Mutating a nanobody against an Fe-S metabolism associated domain-containing protein

The surface this nanobody covers is a mostly helical patch on an Fe-S metabolism associated domain-containing protein from Pseudomonadota, where aromatic and aliphatic side chains lie among charged ones. Every structure and binding outcome here is computed, not measured.

Target sequence: METFSIDYPRVVETFEFLQDWDARYHFITELGEKLENYPDEERIDLYLVPECMSTVYIRAIRGSGGFFTFRGDCDTSTVKGVVAILLAMFNGKTAQEIEEFDADAEFEKLGLFEHLSPSRHVGVYAMVQRVKRQVSAIELTQD

Starting nanobody: DVQLQASGGGSVQAGGSLRLSCVASQNTSNFLVMGWYRQVPGSQRERVALILSLSVLEAGSVEGRFTISRDNAKNSIYLQMNNLKPEDSAVYYCRALYDRSYWGQGTQVTVSS

Modelled complex:
């Protein structure tokens, strides 16, 4: 199983390289296509983001040393790409770094909110909160 | 560092074809974006075509006459240019995004009426 390899600074650099939104949309779609296959047994309400109009799953995974990785999936290609960007933002961070990270500000800086429908804004905010909630819950179970 | 070597330029009559090649010193499967740009004297470089992992994007100004492709086994990208017009005359550059952006040396394309 191949892990997602692109990090968020590389996403930002690529957006700057591409410059136009037609190219950026193709890049976003490709990021979604590179997400690892999401396990069928994890397609459950625990990992569902119900505020999204598309079917979105996100799972936080705590590694040894307290650094998080993530799985994610979506049934529509553009939103799947947005999920991939979100995961790149949080991948490899500690719980404290994730809690303090302002993902909404980063989506704004990329210009994504300008190029997403208002209903997708709600979904993006919900995905960010789902990540932070899952991470907090996992941390509470650590001794 | 990445080195990009562009070749395949030359002179051709209008309506003709050329195939440009760009060879990278690194495995092109690791590049995020590669592409072709062109420049006439006195103008900025203009994007002609890009290739991502799965997607190909071509500038509207070339009206579907150019096809970009990638052969990762040869660490290369290509630009197949068909039905060339005098306004396609330019220096053509390959460009790639790896750990940062890199430019190749140009190759001259000259299309005569």
């Amino acid at each position: 199983m191949e892990t997602f390899s692109i990090d968020y600074p590389r996403v930002v650099e690529t957006f700057e390289f591409l410059q136009d939104w037609d190219a950026r949309y193709h890049f976003i779609t490709e990021l979604g296509e590179k997400l690892e296959n999401y396990p069928d047994e994890e397609r459950i309400d625990l990992y569902l983001v119900p505020e999204c109009m598309s079917t979105v799953y996100i799972r936080a995974i705590r590694g040894s040393g307290g650094f998080f990785t993530f799985r994610g999936d979506c049934d529509t290609s553009t939103v799947k790409g947005v999920v991939a960007i979100l995961l790149a933002m949080f991948n490899g961070k500690t719980a404290q770094e994730i809690e303090e990270f302002d993902a909404d500000a980063e989506f704004e800086k990329l210009g994504l909110f300008e190029h997403l429908s208002p209903s997708r804004h709600v979904g993006v905010y919900a995905m960010v909160q789902r990540v932070k909630r899952q991470v907090s819950a996992i941390e509470l179970t650590q001794d | 560092d990445v080195q990009l070597q562009a070749s395949g330029g030359g002179s051709v009559q209008a309506g003709g074809s050329l195939r440009l090649s760009c060879v990278a010193s690194q495995n092109t499967s690791n590049f995020l974006v590669m592409g072709w740009y062109r420049q006439v004297p006195g103008s900025q470089r203009e994007r002609v075509a890009l290739i991502l992992s799965l997607s190909v994007l071509e500038a509207g100004s070339v009206e579907g006459r150019f096809t970009i492709s990638r052969d990762n086994a040869k660490n290369s990208i290509y630009l197949q240019m068909n039905n060339l017009k005098p306004e396609d005359s330019a220096v053509y550059y390959c460009r790639a995004l790896y750990d940062r952006s890199y430019w190749g040396q140009g190759t001259q394309v000259t299309v005569s009426s």

Numbering runs sequentially along each chain, without an antibody scheme. Initially, the binder's CDR1 and CDR3 cover the target stretch from I6 to L18, CDR2 lies along target A23 to K34, and framework R47 reaches target L18 and D20. Each round mutates the template, the best nanobody so far, and only a predicted improvement replaces it.

Round 1 changes L to T at position 57, and predicted binding is weaker. In the template, this CDR2 leucine rests against target A23 and H26. The variant cannot be placed reliably, but the smaller, more polar threonine probably covers that patch less well.

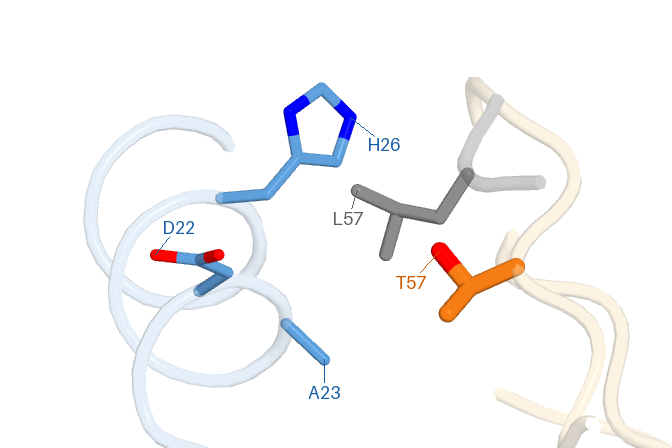
L to T at position 57, with the old side chain gray, the new one orange, and target D22, A23 and H26 blue. Throughout, dashed lines are the polar contacts of just the one model drawn; the text counts only contacts that most of the models share.

Round 2 pairs L to Q at position 50 with Y to F at position 98, and is predicted to weaken binding. Binder L50 only grazes target F17, L18 and A23, while Y98 makes a backbone hydrogen bond to target R10 that phenylalanine could also make. These contacts leave the loss unexplained.

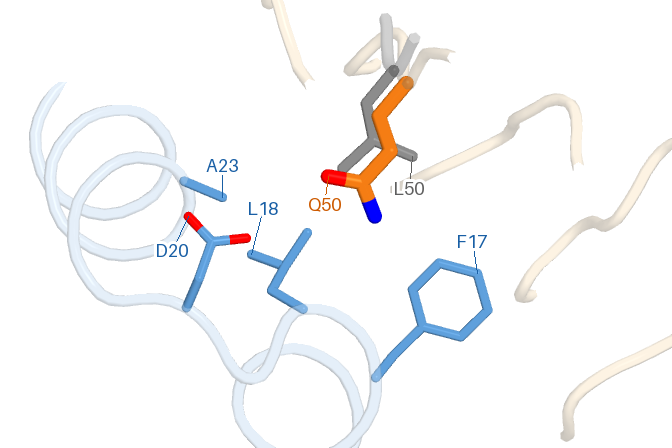
L to Q at position 50, near target F17, L18, D20 and A23.

Round 3, L to I at position 52, is predicted to be deleterious. The CDR2 leucine lies against target F27 and E30, and the variant has no dependable pose. Size and hydrophobicity are conserved, so side-chain shape probably matters here.

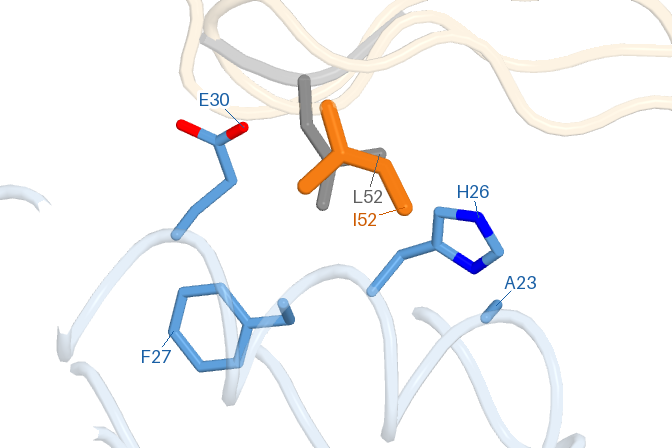
L to I at position 52, beside target H26, F27 and E30.

With S to K at position 53 and L to H at position 54 in round 4, predicted binding is reduced. Both original residues make backbone hydrogen bonds to target E30. The serine also bonds to target K34, and the leucine leans on target E30 and E33. A lysine facing K34 may be repelled, though its effect is not isolated.

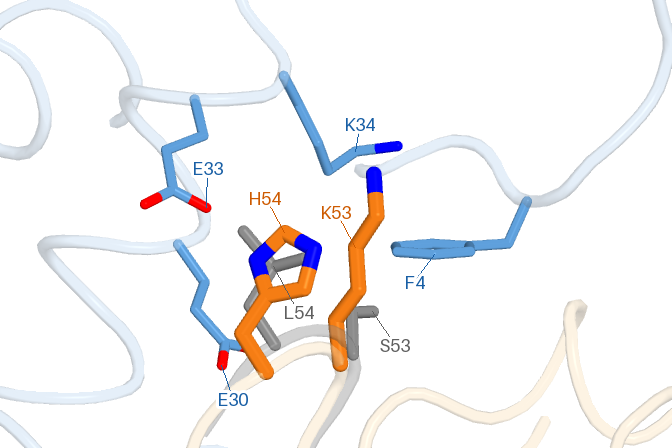
S to K at position 53 and L to H at position 54, with target E30, E33 and K34.

Round 5 combines L to H at position 57, L to I at position 97 and Y to F at position 98, and predicted binding is weaker. Binder L97, in CDR3, covers target T14 and F17. Reshaping it along with L57 may disturb packing on both stretches of the site.

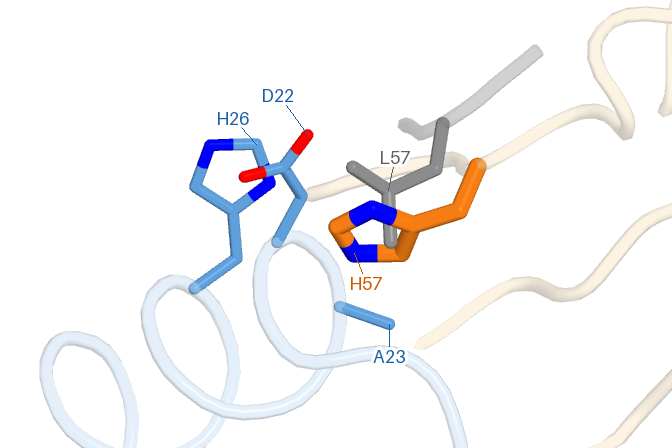
L to H at position 57, by target D22, A23 and H26.

Round 6 brings S to G at position 55, L to I at position 57 and D to W at position 99, and is predicted to be deleterious. Binder S55 touches target H26 and bonds to target E30 through both backbone and side chain, whereas binder D99 merely skirts target R10 and E13. Losing the serine hydroxyl is one plausible cost.

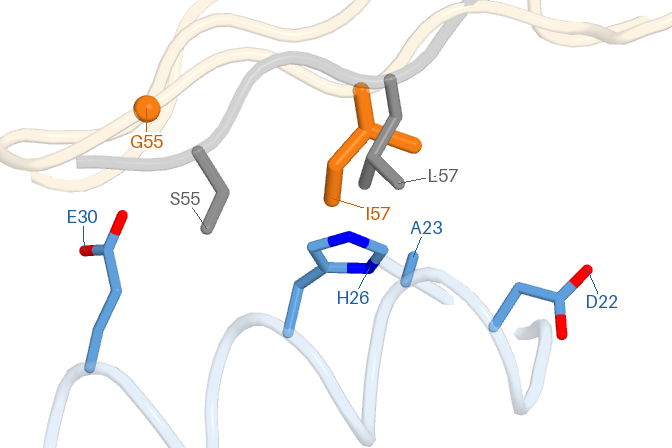
L to I at position 57 and S to G at position 55, with target A23, H26 and E30.

In round 7, L to K at position 52 and S to N at position 55 are predicted to weaken binding. No trustworthy pose emerges. Lysine would bring charge to where leucine meets target F27, and asparagine may not reproduce serine's bonding geometry with target E30.

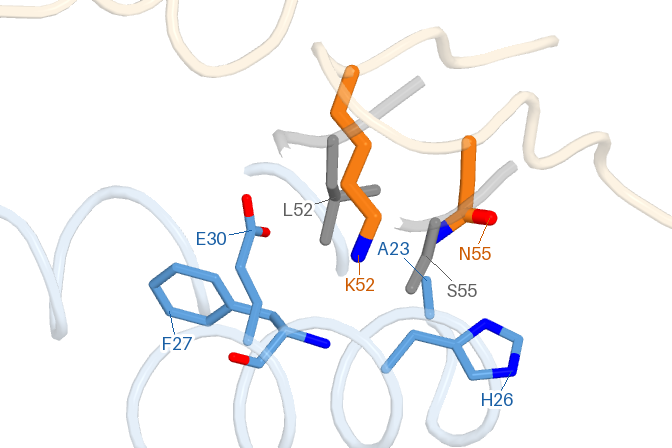
L to K at position 52 and S to N at position 55, with target H26, F27 and E30.

Round 8 makes R to F at position 95 and L to Q at position 97, and predicted binding is reduced. Both original CDR3 side chains press against target F17. A rigid ring and a polar amide may fit around it less well.

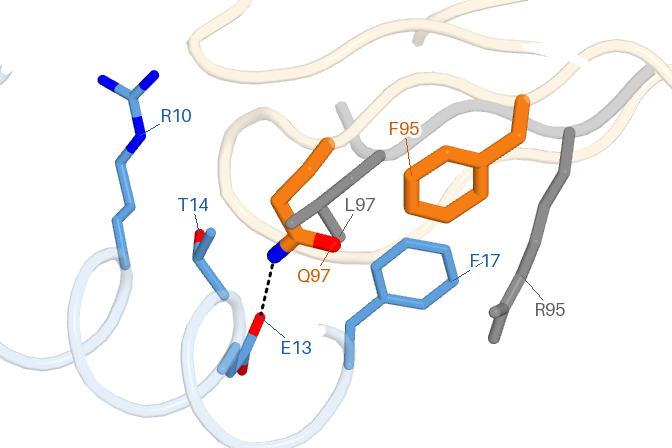
L to Q at position 97 and R to F at position 95, near target T14 and F17.

Round 9 joins L to Y at position 52, S to K at position 53 and S to I at position 55, and predicted binding is weaker. The variant's placement is uncertain. Added bulk near target H26 and F27, positive charge near target K34 and loss of the hydroxyl bonded to target E30 could each contribute.

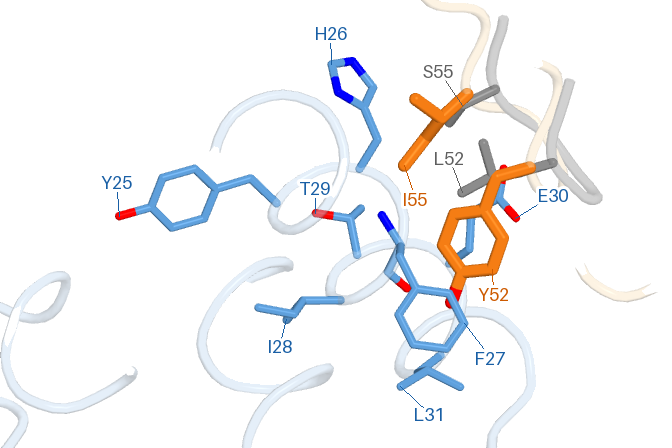
L to Y at position 52 and S to I at position 55, overlaid on the template's pose beside target H26, F27 and E30.

Round 10, L to Q at position 32 with L to V at position 50, is predicted to be deleterious. Binder L32, in CDR1, sits against target I6 and R10. Glutamine may be too polar there, and valine may fall short of a surface that L50 hardly reaches.

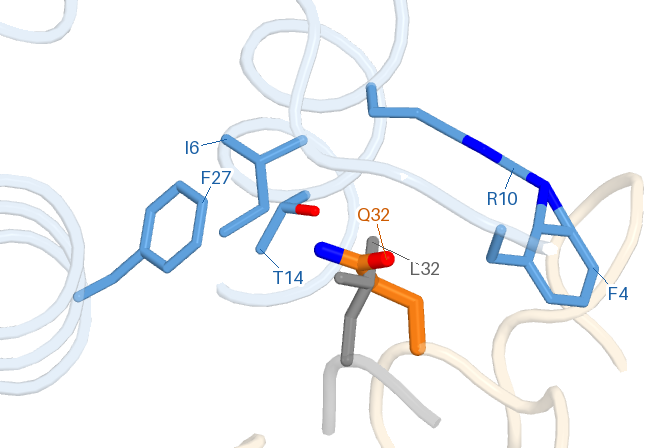
L to Q at position 32, among target I6, R10 and T14.

Round 11, L to I at position 32, is predicted to strengthen binding. Isoleucine keeps the contacts with target I6 and R10 and also meets target T14. Branching closer to the backbone appears to fit this spot better while keeping it nonpolar. This variant becomes the template.

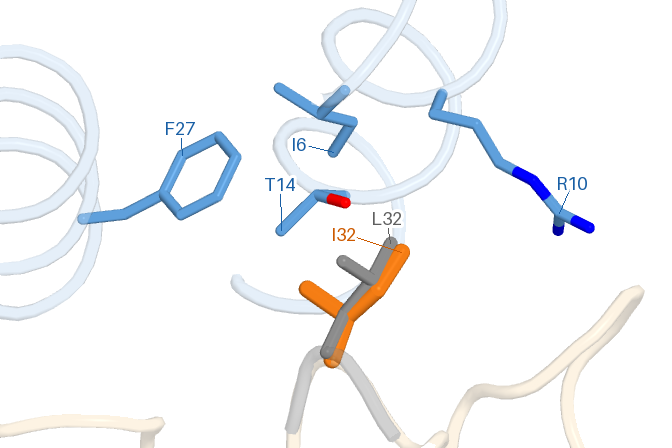
L to I at position 32, among target I6, R10 and T14.

Round 12 introduces L to D at position 54, L to N at position 57 and L to H at position 97, and predicted binding is much weaker. All these leucines lie against the target, with L57 now also reaching target D22. Polar replacements probably sacrifice packing, and the aspartate may be repelled by target E30 and E33.

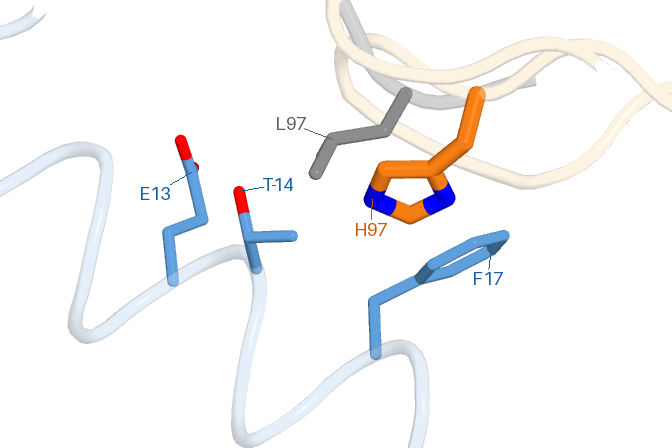
L to H at position 97, next to target E13, T14 and F17.

In round 13, S to D at position 53, R to L at position 95 and L to D at position 97 are predicted to be strongly deleterious. Without a reliable pose the cause is uncertain, but both CDR3 mutations alter the packing around target F17, and one puts an acid near target E13.

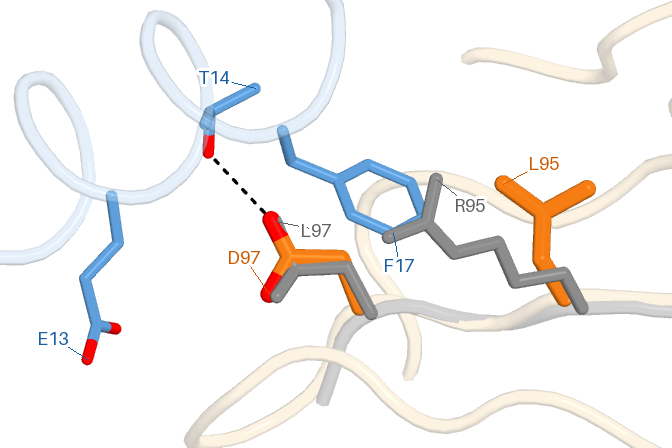
L to D at position 97 and R to L at position 95, with target E13, T14 and F17.

Round 14 makes V to P at position 33 and S to N at position 53, and predicted binding is greatly improved. Proline keeps valine's contact with target F17 but not L18, and asparagine keeps the backbone bond to target E30 but loses the bond to K34. Elsewhere, binder F31 gains a backbone hydrogen bond to target R10, binder L50 settles against target L18, and binder R95 bonds to the backbone of target F17. Binder I32 leaves target I6, R10 and T14. Proline may restrain CDR1 in a shape that seats better, but neither mutation is tested alone. Both enter the template.

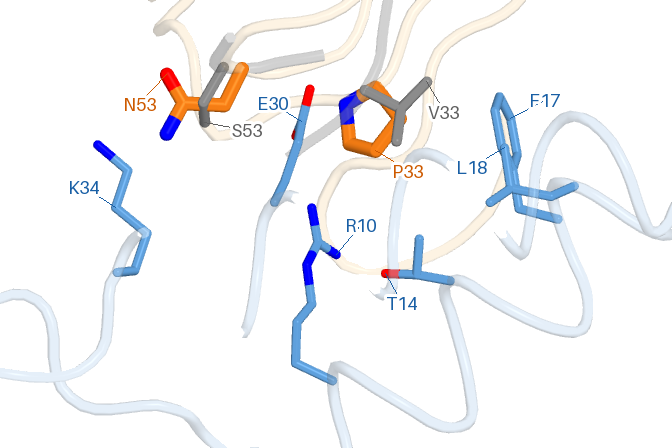
V to P at position 33 and S to N at position 53, with target F17, L18, E30 and K34.

Round 15 combines L to W at position 50, L to F at position 54 and S to N at position 55, and is predicted to weaken binding sharply. With binder L50 now against target L18, tryptophan may lack room, and the serine hydroxyl that bonds to target E30 is again removed.

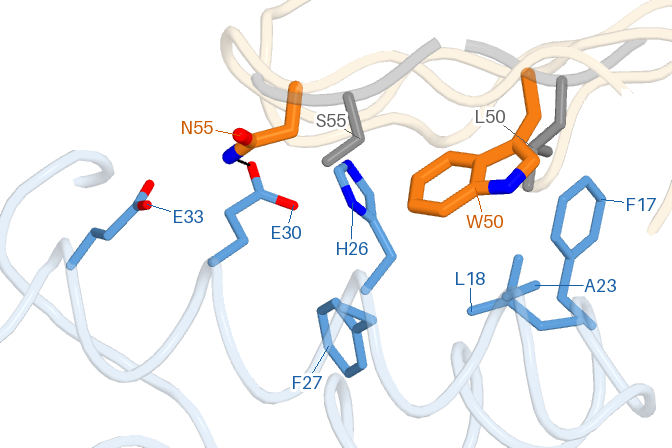
L to W at position 50 and S to N at position 55, with target L18, H26 and E30.

With P to W at position 33, R to F at position 95 and A to M at position 96 in round 16, predicted binding is far weaker. Binder P33 and R95 contact target F17, which binder A96 only brushes. The new side chains may crowd that ring, and phenylalanine cannot supply arginine's hydrogen bond.

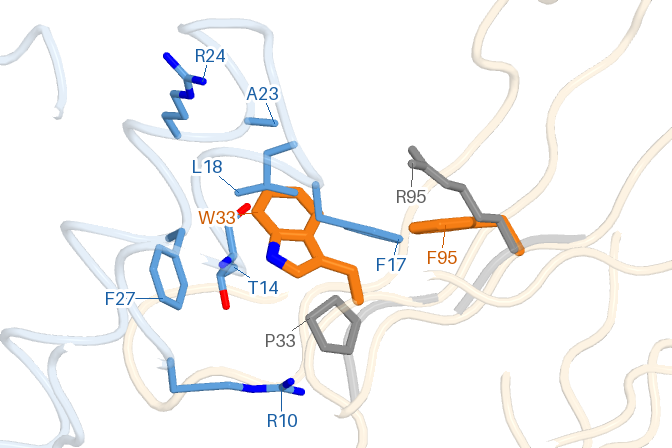
P to W at position 33 and R to F at position 95, overlaid on the template's pose near target T14, F17 and L18.

Round 17 brings N to D at position 53, L to K at position 54 and Y to L at position 98, and is predicted to be beneficial. The backbone bonds from these positions to target E30 and R10 survive, and binder D53 adds a salt bridge to target K34. Position 54 loses its packing against target E30 and E33, and binder F31 loses its bond to target R10. Better charge matching is a plausible explanation, though no mutation is isolated. D53 also appears in round 13, where its companions or the different template may have masked a benefit. All three mutations are kept.

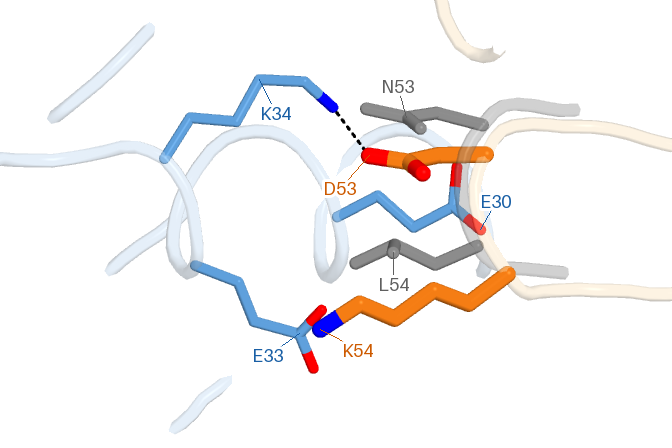
N to D at position 53 and L to K at position 54, with target E30, E33 and K34.

The best design is the round 17 variant, carrying I32, P33, D53, K54 and L98. Its interface is modelled with confidence, and its predicted binding is much stronger than the starting nanobody's.

Final nanobody: DVQLQASGGGSVQAGGSLRLSCVASQNTSNFIPMGWYRQVPGSQRERVALILDKSVLEAGSVEGRFTISRDNAKNSIYLQMNNLKPEDSAVYYCRALLDRSYWGQGTQVTVSS

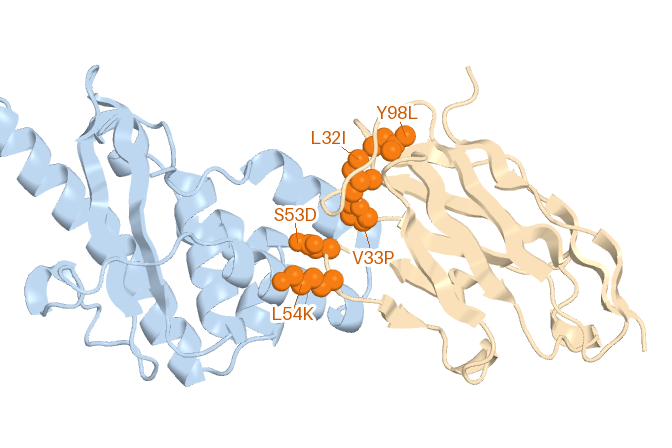
The final complex, with the target pale blue, the binder pale orange and side chains that differ from the start as orange spheres.

The predictions favor a binder that surrounds target F17 and L18 with P33, L50, R95 and L97, while framework R47, never mutated, forms a salt bridge with target D20. In CDR2 they favor leucines at 52 and 57 against the helix bearing target A23, H26 and F27, and a small hydroxyl at 55 for target E30. An acid at 53 facing target K34 is favored in combination with K54 and L98, which bond through the backbone and seem to allow some side-chain freedom. Isoleucine is preferred to leucine at 32, although its contacts later disappear. The predictions argue against isoleucine at 52 and threonine at 57. Less certainly, since these mutations come in groups, they disfavor lysine at 53, replacing S55, polar residues at 97 and large aromatics crowded around target F17 and L18.